The target is the bacterial endoribonuclease YbeY, an enzyme involved in ribosomal RNA maturation. Its binding site spans a face of β-strands, a neighboring helix and nearby loops, and mixes hydrophobic, polar and charged side chains.

Target sequence: MTEGGTVSEVSPYEITVSGRLGALQHADVRAAVARVFDGEGRAVVLSVTFVGRDTMRCLNATHKDHDWPTDVLAFALTDPCGRTAGDVYVCPWIAAREARQRGLPLREELLRLVIHGALHALGYDHPDDAGRTRSPMWRRQERYVGMLA

The starting design is a 92-residue minibinder that meets this site with two helices and the loop between them.

Starting sequence: MSYDLDDDYDLDFGDDEEERREYQEGFGARKPLIKYLARSGNYDQLEMLLKLIIKISKSSKVSRKFLKFLLKKGVISSDTYDSLIKEVKKKE

A model of the two together, with the target as the first chain:
Amino acid sequence: MTEGGTVSEVSPYEITVSGRLGALQHADVRAAVARVFDGEGRAVVLSVTFVGRDTMRCLNATHKDHDWPTDVLAFALTDPCGRTAGDVYVCPWIAAREARQRGLPLREELLRLVIHGALHALGYDHPDDAGRTRSPMWRRQERYVGMLA
Amino acid sequence: MSYDLDDDYDLDFGDDEEERREYQEGFGARKPLIKYLARSGNYDQLEMLLKLIIKISKSSKVSRKFLKFLLKKGVISSDTYDSLIKEVKKKE
């Protein structure tokens, strides 16, 4: 039974975290994803991988399904029944650069990207332009960031 | 059919710690996702996922070993295996 007790009818799910990052523990990432799943009343199988800059560039160049450039890439893998699983990649190096530019803690920025990927895996989407930060998905994202940062 | 991938201990990389780490962070980390896609019959997405992991993998040997493992377990067809091996060869 998951925390909160509201997802008993959802298919079994598993959250996998891999790769190295210094500002978060893998357990913190799993907890953030679990909080999103609980808050949305839905859960999916999700893999979150922290990768270096070269790997992220390779991923982005190969599969431009227009998530957003460079710091996070999320693939929503929809089954024939319309249920989605997720494969999320985060680049801590780029996240650190963005956090410095905005004067934000790196931990918060990494959580933001993880939460962003989890919401995509649940089927949320947003525009690729400036409207992204005004989207319902962005508002949900920032609410979760506020809870966890 | 049951796709139990937890018996991958047969994928012996010997003393090569880099290949072991490569496996664990690539294909190994995605076993739950691979199992989900296979069980749900979502084979087009499974092939796409495997191509992605092959693309970012630094070791063709790791990729070949895991693809053979999936073929043996019945997770992927021989046609899919042949397609994915072509992807591994593109990187060599």
């Amino acid at each position: 039974m998951t925390e909160g007790g509201t997802v008993s009818e959802v298919s079994p799910y598993e959250i996998t975290v891999s790769g190295r990052l210094g500002a978060l523990q893998h357990a913190d990432v799993r907890a953030a994803v679990a909080r999103v799943f609980d808050g949305e009343g839905r859960a999916v199988v999700l893999s979150v991988t922290f990768v270096g800059r070269d790997t992220m560039r390779c991923l982005n160049a190969t599969h431009k399904d227009h998530d957003w450039p460079t710091d996070v890439l999320a693939f929503a893998l929809t089954d024939p029944c319309g249920r989605t699983a997720g494969d999320v990649y985060v680049c801590p190096w780029i996240a650190a650069r963005e956090a410095r530019q905005r004067g934000l803690p790196l931990r918060e920025e990494l959580l933001r990207l993880v939460i962003h990927g989890a919401l995509h895996a649940l089927g949320y989407d947003h525009p690729d332009d400036a409207g992204r930060t005004r989207s319902p998905m962005w508002r949900r994202q920032e609410r979760y960031v506020g809870m966890l940062a | 059919m049951s796709y139990d991938l937890d018996d991958d201990y047969d994928l012996d990389f010997g003393d090569d710690e880099e290949e072991r780490r490569e496996y664990q962070e690539g294909f190994g980390a995605r076993k739950p996702l691979i199992k989900y896609l296979a069980r749900s019959g979502n084979y087009d997405q499974l092939e796409m996922l495997l191509k992605l992991i092959i693309k970012i993998s630094k070791s063709s040997k790791v990729s070949r070993k895991f693809l053979k493992f999936l073929l043996k377990k019945g997770v992927i067809s021989s046609d899919t295996y042949d397609s994915l091996i072509k992807e591994v060869k593109k990187k060599e």

All structures and effects on binding described here come from computer prediction, not from experiment. Each trial alters the current lead, initially the starting design, and is compared with it.

Trial 1. In the binder's first helix, A29 grazes target T16, S18 and S47. Binder R30 hydrogen-bonds to target T49 and Y89 and forms a salt bridge with D87, while binder L33 rests on target V45, S47, G86 and D87. What happens with A29->M, R30->N and L33->F together?

Result: The variant is predicted to destabilize the complex severely, and no reliable binding pose emerges. Larger side chains at 29 and 33 may crowd the strands, but the three effects cannot be separated here.

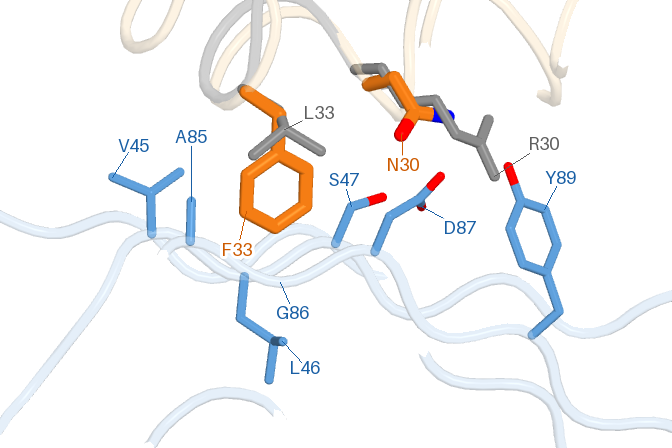
Binder L33->F and R30->N, overlaid on the earlier pose near target V45, S47, D87 and Y89, with old side chains gray, new ones orange and target residues blue. These views use one predicted model apiece and draw its polar contacts as dashes; the text follows the consensus of the predictions, so the two can differ.

Trial 2. Besides A29, the binder has P32 lying against target E14, and loop residue K58 just brushing target T55. How does the combination of A29->L, P32->K and K58->L fare?

Result: It scores far below the current lead, with no dependable placement on the target. Position 29 has again grown, which may matter, though either other substitution could be responsible.

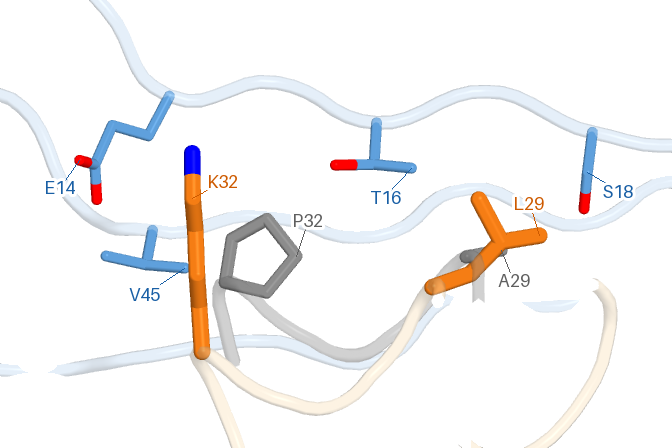
Binder P32->K and A29->L beside target E14, T16, S18 and V45.

Trial 3. N42, in the loop between the binder's contacting helices, hydrogen-bonds to the backbone of target T78. What does N42->D do?

Result: The predicted effect is strongly negative. The aspartate only skims target T78 and D79. Binder A29 and Y36 gain contacts, while binder L52 leaves target Y89. A likely explanation is that the new negative charge is unwelcome beside target D79.

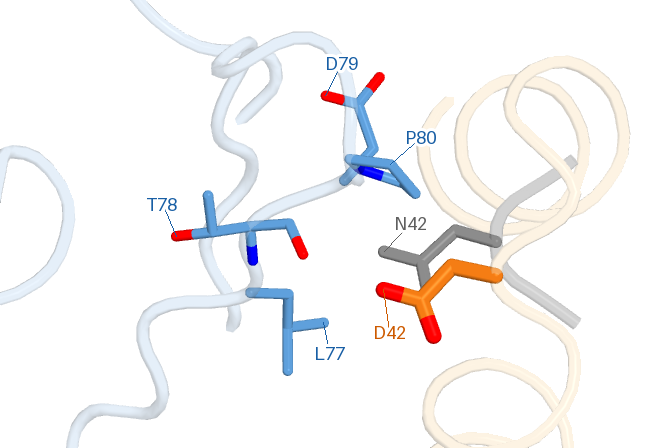
Binder N42->D beside target L77, T78, D79 and P80.

Trial 4. Binder L33 sits on the strand surface formed by target V45, S47, G86 and D87. What is the effect of L33->F alone?

Result: Binding is predicted to weaken sharply, and the binder has no trustworthy pose. The rigid ring probably fits poorly where leucine lies close to the strands. This substitution would be enough to account for trial 1, leaving the other two unjudged.

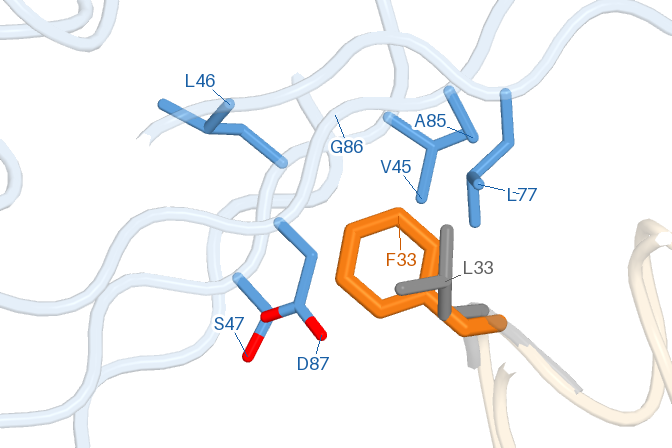
Binder L33->F among target V45, S47, L77, A85, G86 and D87.

Trial 5. E25, in the binder's first helix, makes only glancing contact with target S18, G19 and T49. How does E25->A compare?

Result: It scores below the current lead. Alanine still brushes target S18 and T49. Elsewhere, binder R21 moves away from target R20, and binder L52 loses target H63. These contacts explain little, although glutamate's charge may suit the neighborhood of target R20.

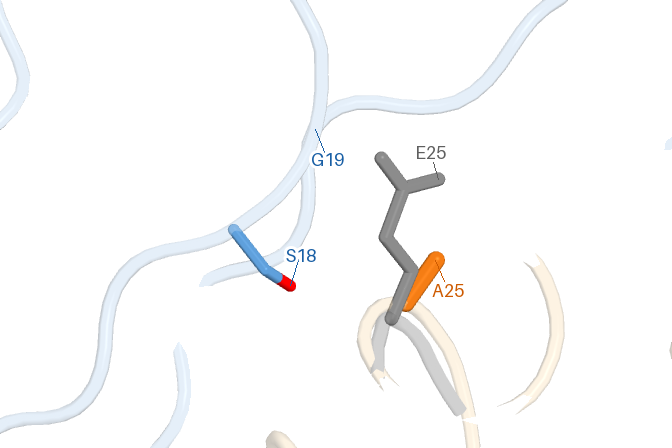
Binder E25->A beside target S18 and G19.

Trial 6. In the binder's second helix, L52 nestles against target L59, H63, F75 and Y89. What follows from L52->R?

Result: Arginine is predicted to stabilize the complex, and this variant becomes the current lead. It keeps the packing on target L59, F75 and Y89 and adds a salt bridge to D87. Binder A29 and P32 also gain contact with target T16. Arginine's long stem probably stands in for leucine while its charged tip reaches the aspartate.

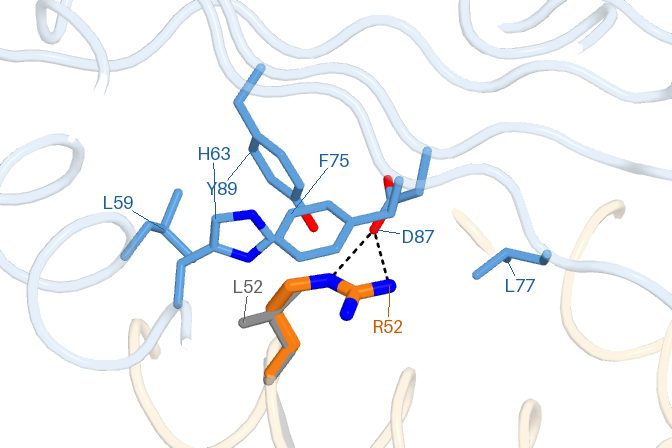
Binder L52->R among target L59, H63, F75, D87 and Y89.

Trial 7. Binder S40, in the first helix, lies against target D79. Binder R52 pairs with target D87, and binder K55 leans on target C58 and T62. What comes of S40->V, R52->K and K55->E?

Result: Together they are predicted to weaken binding. Lysine preserves the packing and salt bridge at 52 and adds target H63, but valine hardly reaches D79 and glutamate retains only C58. The cost may lie at 40 or 55, though no substitution is isolated.

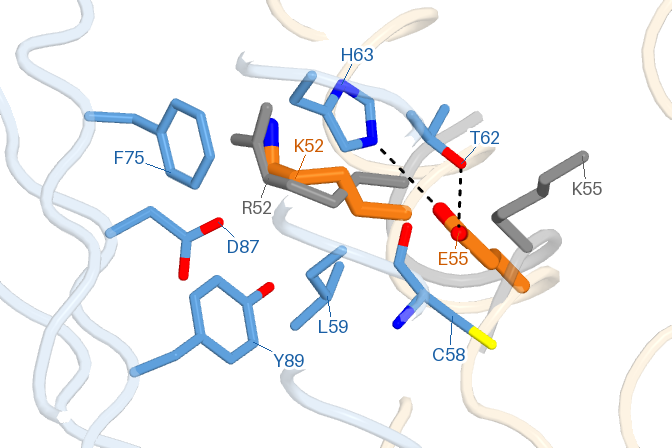
Binder R52->K and K55->E near target C58, L59, T62, H63, F75 and D87.

Trial 8. Binder R52 lies across target L59, F75 and Y89 and reaches D87. What does the shorter, neutral side chain of R52->N do?

Result: The predicted effect is negative, so arginine stays. Asparagine touches target L59 and hydrogen-bonds to H63, but loses F75, Y89 and the salt bridge. Added packing by binder Y36 and I56 does not compensate, suggesting that this position benefits from reach and positive charge.

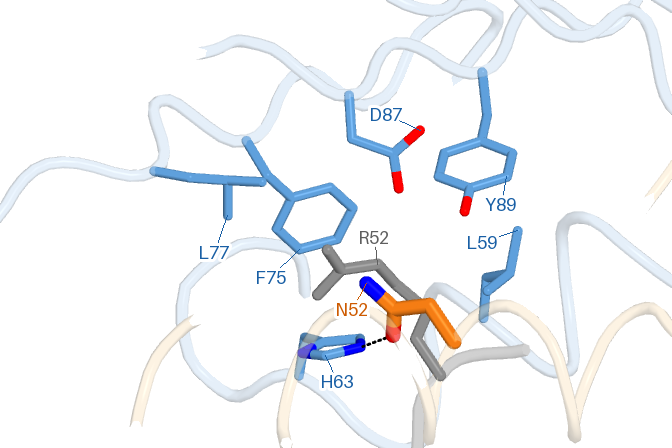
Binder R52->N among target L59, H63, F75, D87 and Y89.

Trial 9. I53, in the binder's second helix, has no consistent contact with the target. Does I53->T make a difference?

Result: The variant scores above the current lead and replaces it, carrying T53 forward with R52. Threonine makes no consistent contact either, and binder P32 loses its packing on target T16. The contacts do not explain the gain, which may arise within the binder.

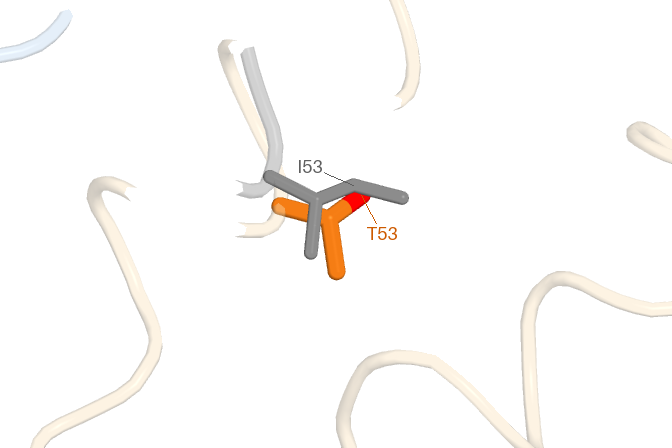
Binder I53->T, with no target residue close enough to be drawn.

Trial 10. Binder L33 still covers target V45, S47, G86 and D87. What happens when L33->G removes its side chain?

Result: This is predicted to destabilize the complex greatly, leaving no credible pose. Glycine offers nothing to pack against the strands and also tends to loosen helices, and either could contribute.

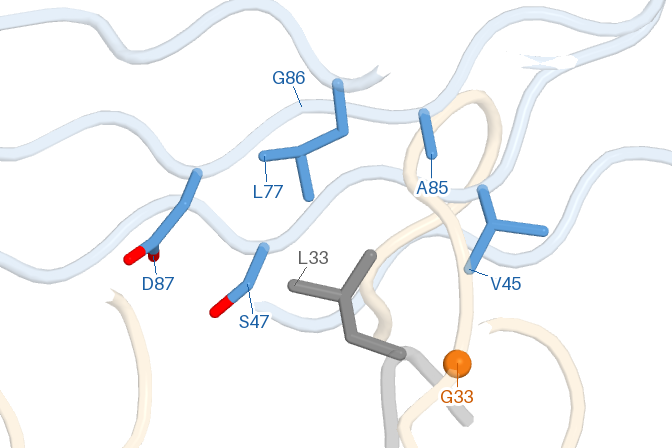
Binder L33->G, overlaid on the earlier pose near target V45, S47, A85, G86 and D87.

Trial 11. Methionine is hydrophobic and close to leucine in size. How does binder L33->M fare on the same patch of target V45, S47, G86 and D87?

Result: It scores far below the current lead. Methionine settles on target A85 and G86, giving up V45, S47 and D87. With phenylalanine and glycine also scoring poorly, the patch appears to favor leucine's particular branched shape.

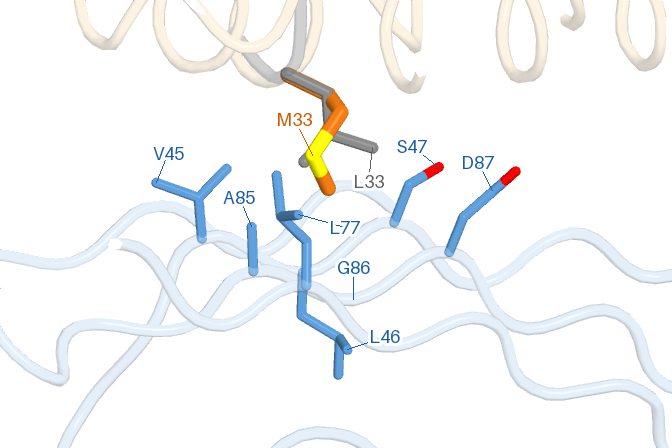
Binder L33->M among target V45, S47, A85, G86 and D87.

Trial 12. In the current lead, binder E25 packs against target S18, and the backbones of binder E25 and A29 hydrogen-bond to target S18 and T16, respectively. L49, in the binder's second helix, touches target D87. What do E25->A, A29->T and L49->K do together?

Result: The predicted effect is strongly negative, and no pose can be assigned with confidence. E25->A was already unfavorable alone in an earlier lead. Threonine may additionally crowd the close approach at 29, but neither its share nor lysine's is known.

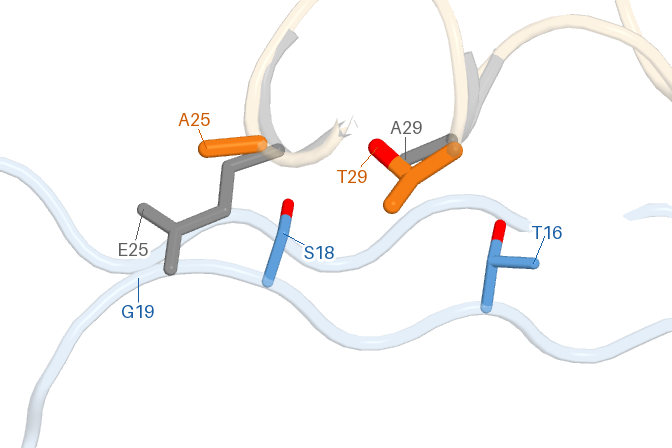
Binder A29->T and E25->A, overlaid on the earlier pose near target T16, S18 and G19.

Trial 13. Binder R21, in the first helix, currently has no lasting target contact. In the second helix, binder L49 touches target D87 and binder I56 packs against target T55 and L59. How does the set R21->E, L49->F and I56->F compare?

Result: Binding is predicted to weaken. Binder E21 finds no partner, F49 adds target S47, and F56 exchanges target L59 for T49 and Y89. Meanwhile, binder L33 loses target S47 and D87, and binder E25 loses its backbone hydrogen bond. The rings may displace the first helix, though neither is tested alone.

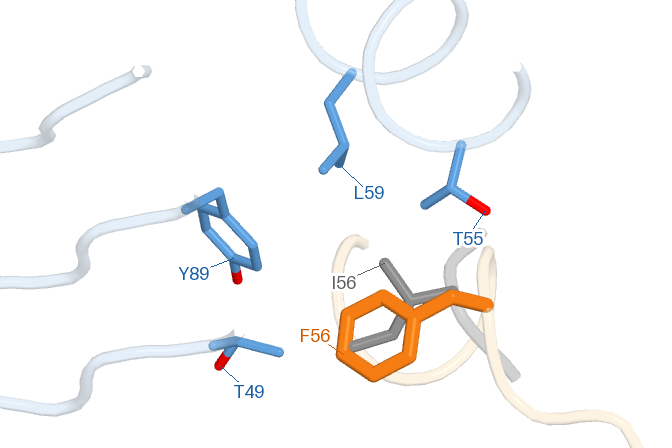
Binder I56->F beside target T49, T55, L59 and Y89.

Trial 14. Binder R30 now hydrogen-bonds to target T49 and forms a salt bridge with D87. Binder N42 bonds to the backbone of target T78, and binder K55 touches target C58. What is the effect of R30->Q, N42->Y and K55->L?

Result: The combination is predicted to strengthen binding, and all three substitutions enter the current lead. Binder Q30 hydrogen-bonds to target S47, Y42 lies on target L77 and D79, and L55 covers target C58 and L59. Binder R52 picks up target H63, binder L33 trades target S47 for A85, and binder L37 leaves target L77. Added hydrophobic packing may outweigh the lost polar contacts, especially as R52 still pairs with D87, but no single substitution can take the credit.

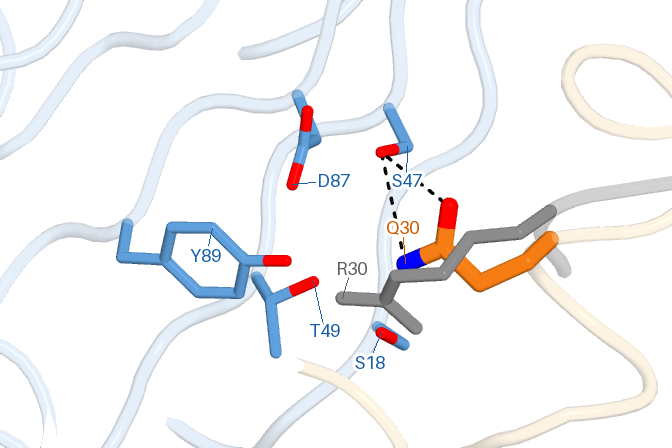
Binder R30->Q near target S18, S47, T49, D87 and Y89.

Trial 15. Q45, in the binder's second helix, rests on target L77. What does the more hydrophobic side chain of Q45->M do?

Result: This variant scores below the current lead. Methionine keeps target L77 and adds A76, and binder R52 gains a hydrogen bond to target Y89. However, binder Y42 loses target D79 and R52 loses target H63, so the local gain may come at the neighbors' expense.

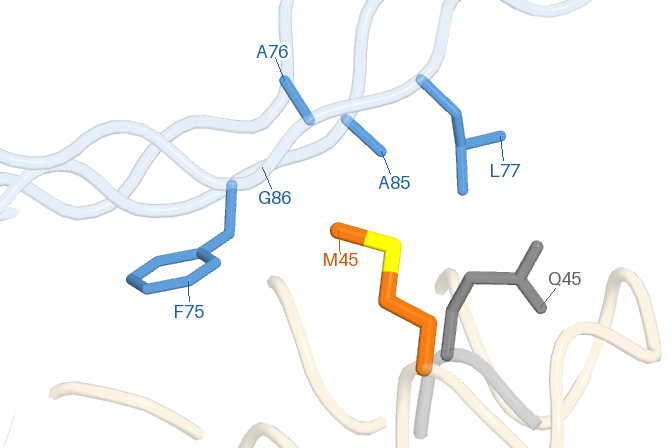
Binder Q45->M beside target F75, A76, L77, A85 and G86.

Trial 16. In the current lead, binder R21 sits close to another positive charge, target R20. What happens with the neutral replacement R21->Q?

Result: The predicted effect is essentially neutral, and the lead is retained. Glutamine has no stable target contact, and binder R52 loses target H63. The like charges probably cost little, since exposed arginines can bend apart.

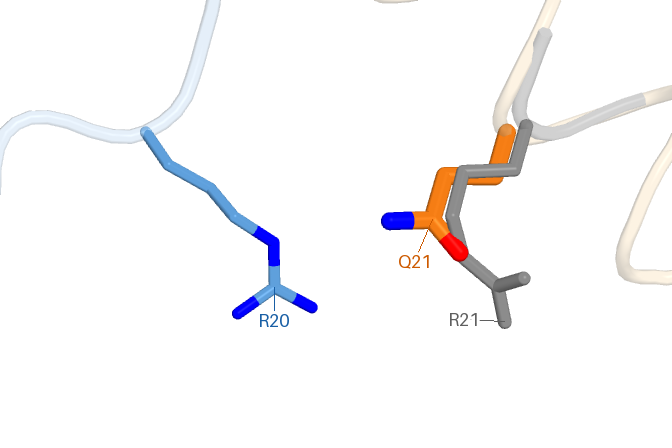
Binder R21->Q near target R20.

Trial 17. P32, in the binder's first helix, packs against the negatively charged target E14. How does P32->K fare?

Result: The substitution is predicted to destabilize the complex. Lysine merely grazes target E14, T16 and V45 and forms no salt bridge. Proline's compact ring probably fits here better than a flexible charged chain.

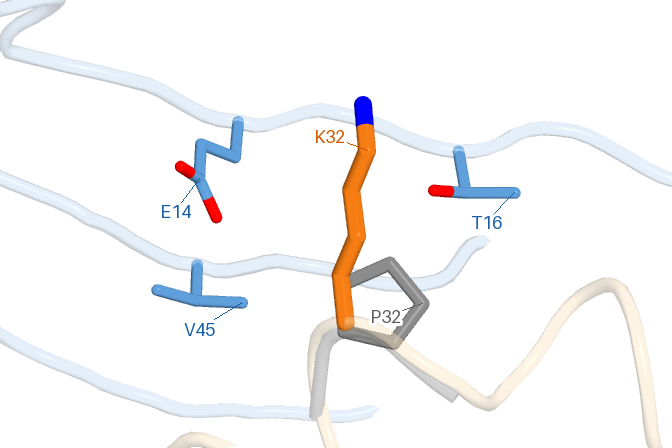
Binder P32->K beside target E14, T16 and V45.

The best design overall comes from trial 14 and carries R30->Q, N42->Y, L52->R, I53->T and K55->L. It scores far above the starting design, and its interface is predicted with confidence.

Final sequence: MSYDLDDDYDLDFGDDEEERREYQEGFGAQKPLIKYLARSGYYDQLEMLLKRTILISKSSKVSRKFLKFLLKKGVISSDTYDSLIKEVKKKE

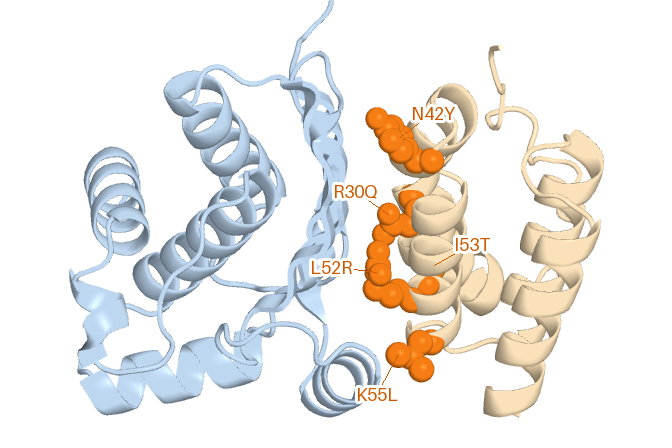
The whole final complex, with the target pale blue, the binder pale orange and side chains that differ from the start as orange spheres.

Against the target's strands, the predictions favor leucine at binder position 33, covering target V45 and A85 through D87. Phenylalanine, methionine and glycine there all carry large predicted penalties. They also favor binder P32 against target E14 and binder E25, which ends up salt-bridged to target R20. Binder Y36 packs on target V45, R83 and A85 and hydrogen-bonds to D79, but is never varied. Keeping binder A29 small looks prudent, although larger residues appear only in combinations.

From the second helix, the predictions favor a long, positive side chain at binder position 52, with arginine packing on target L59, H63, F75 and Y89 while pairing with D87. Binder Q45 is preferred to methionine, and T53 to isoleucine despite making no steady contact. Binder Q30 at target S47, Y42 over target L77 and D79, and L55 on target C58 and L59 are favored as a group. The substitutions to avoid include aspartate at binder position 42, a short polar residue at 52 and, less certainly, aromatic rings at both 49 and 56.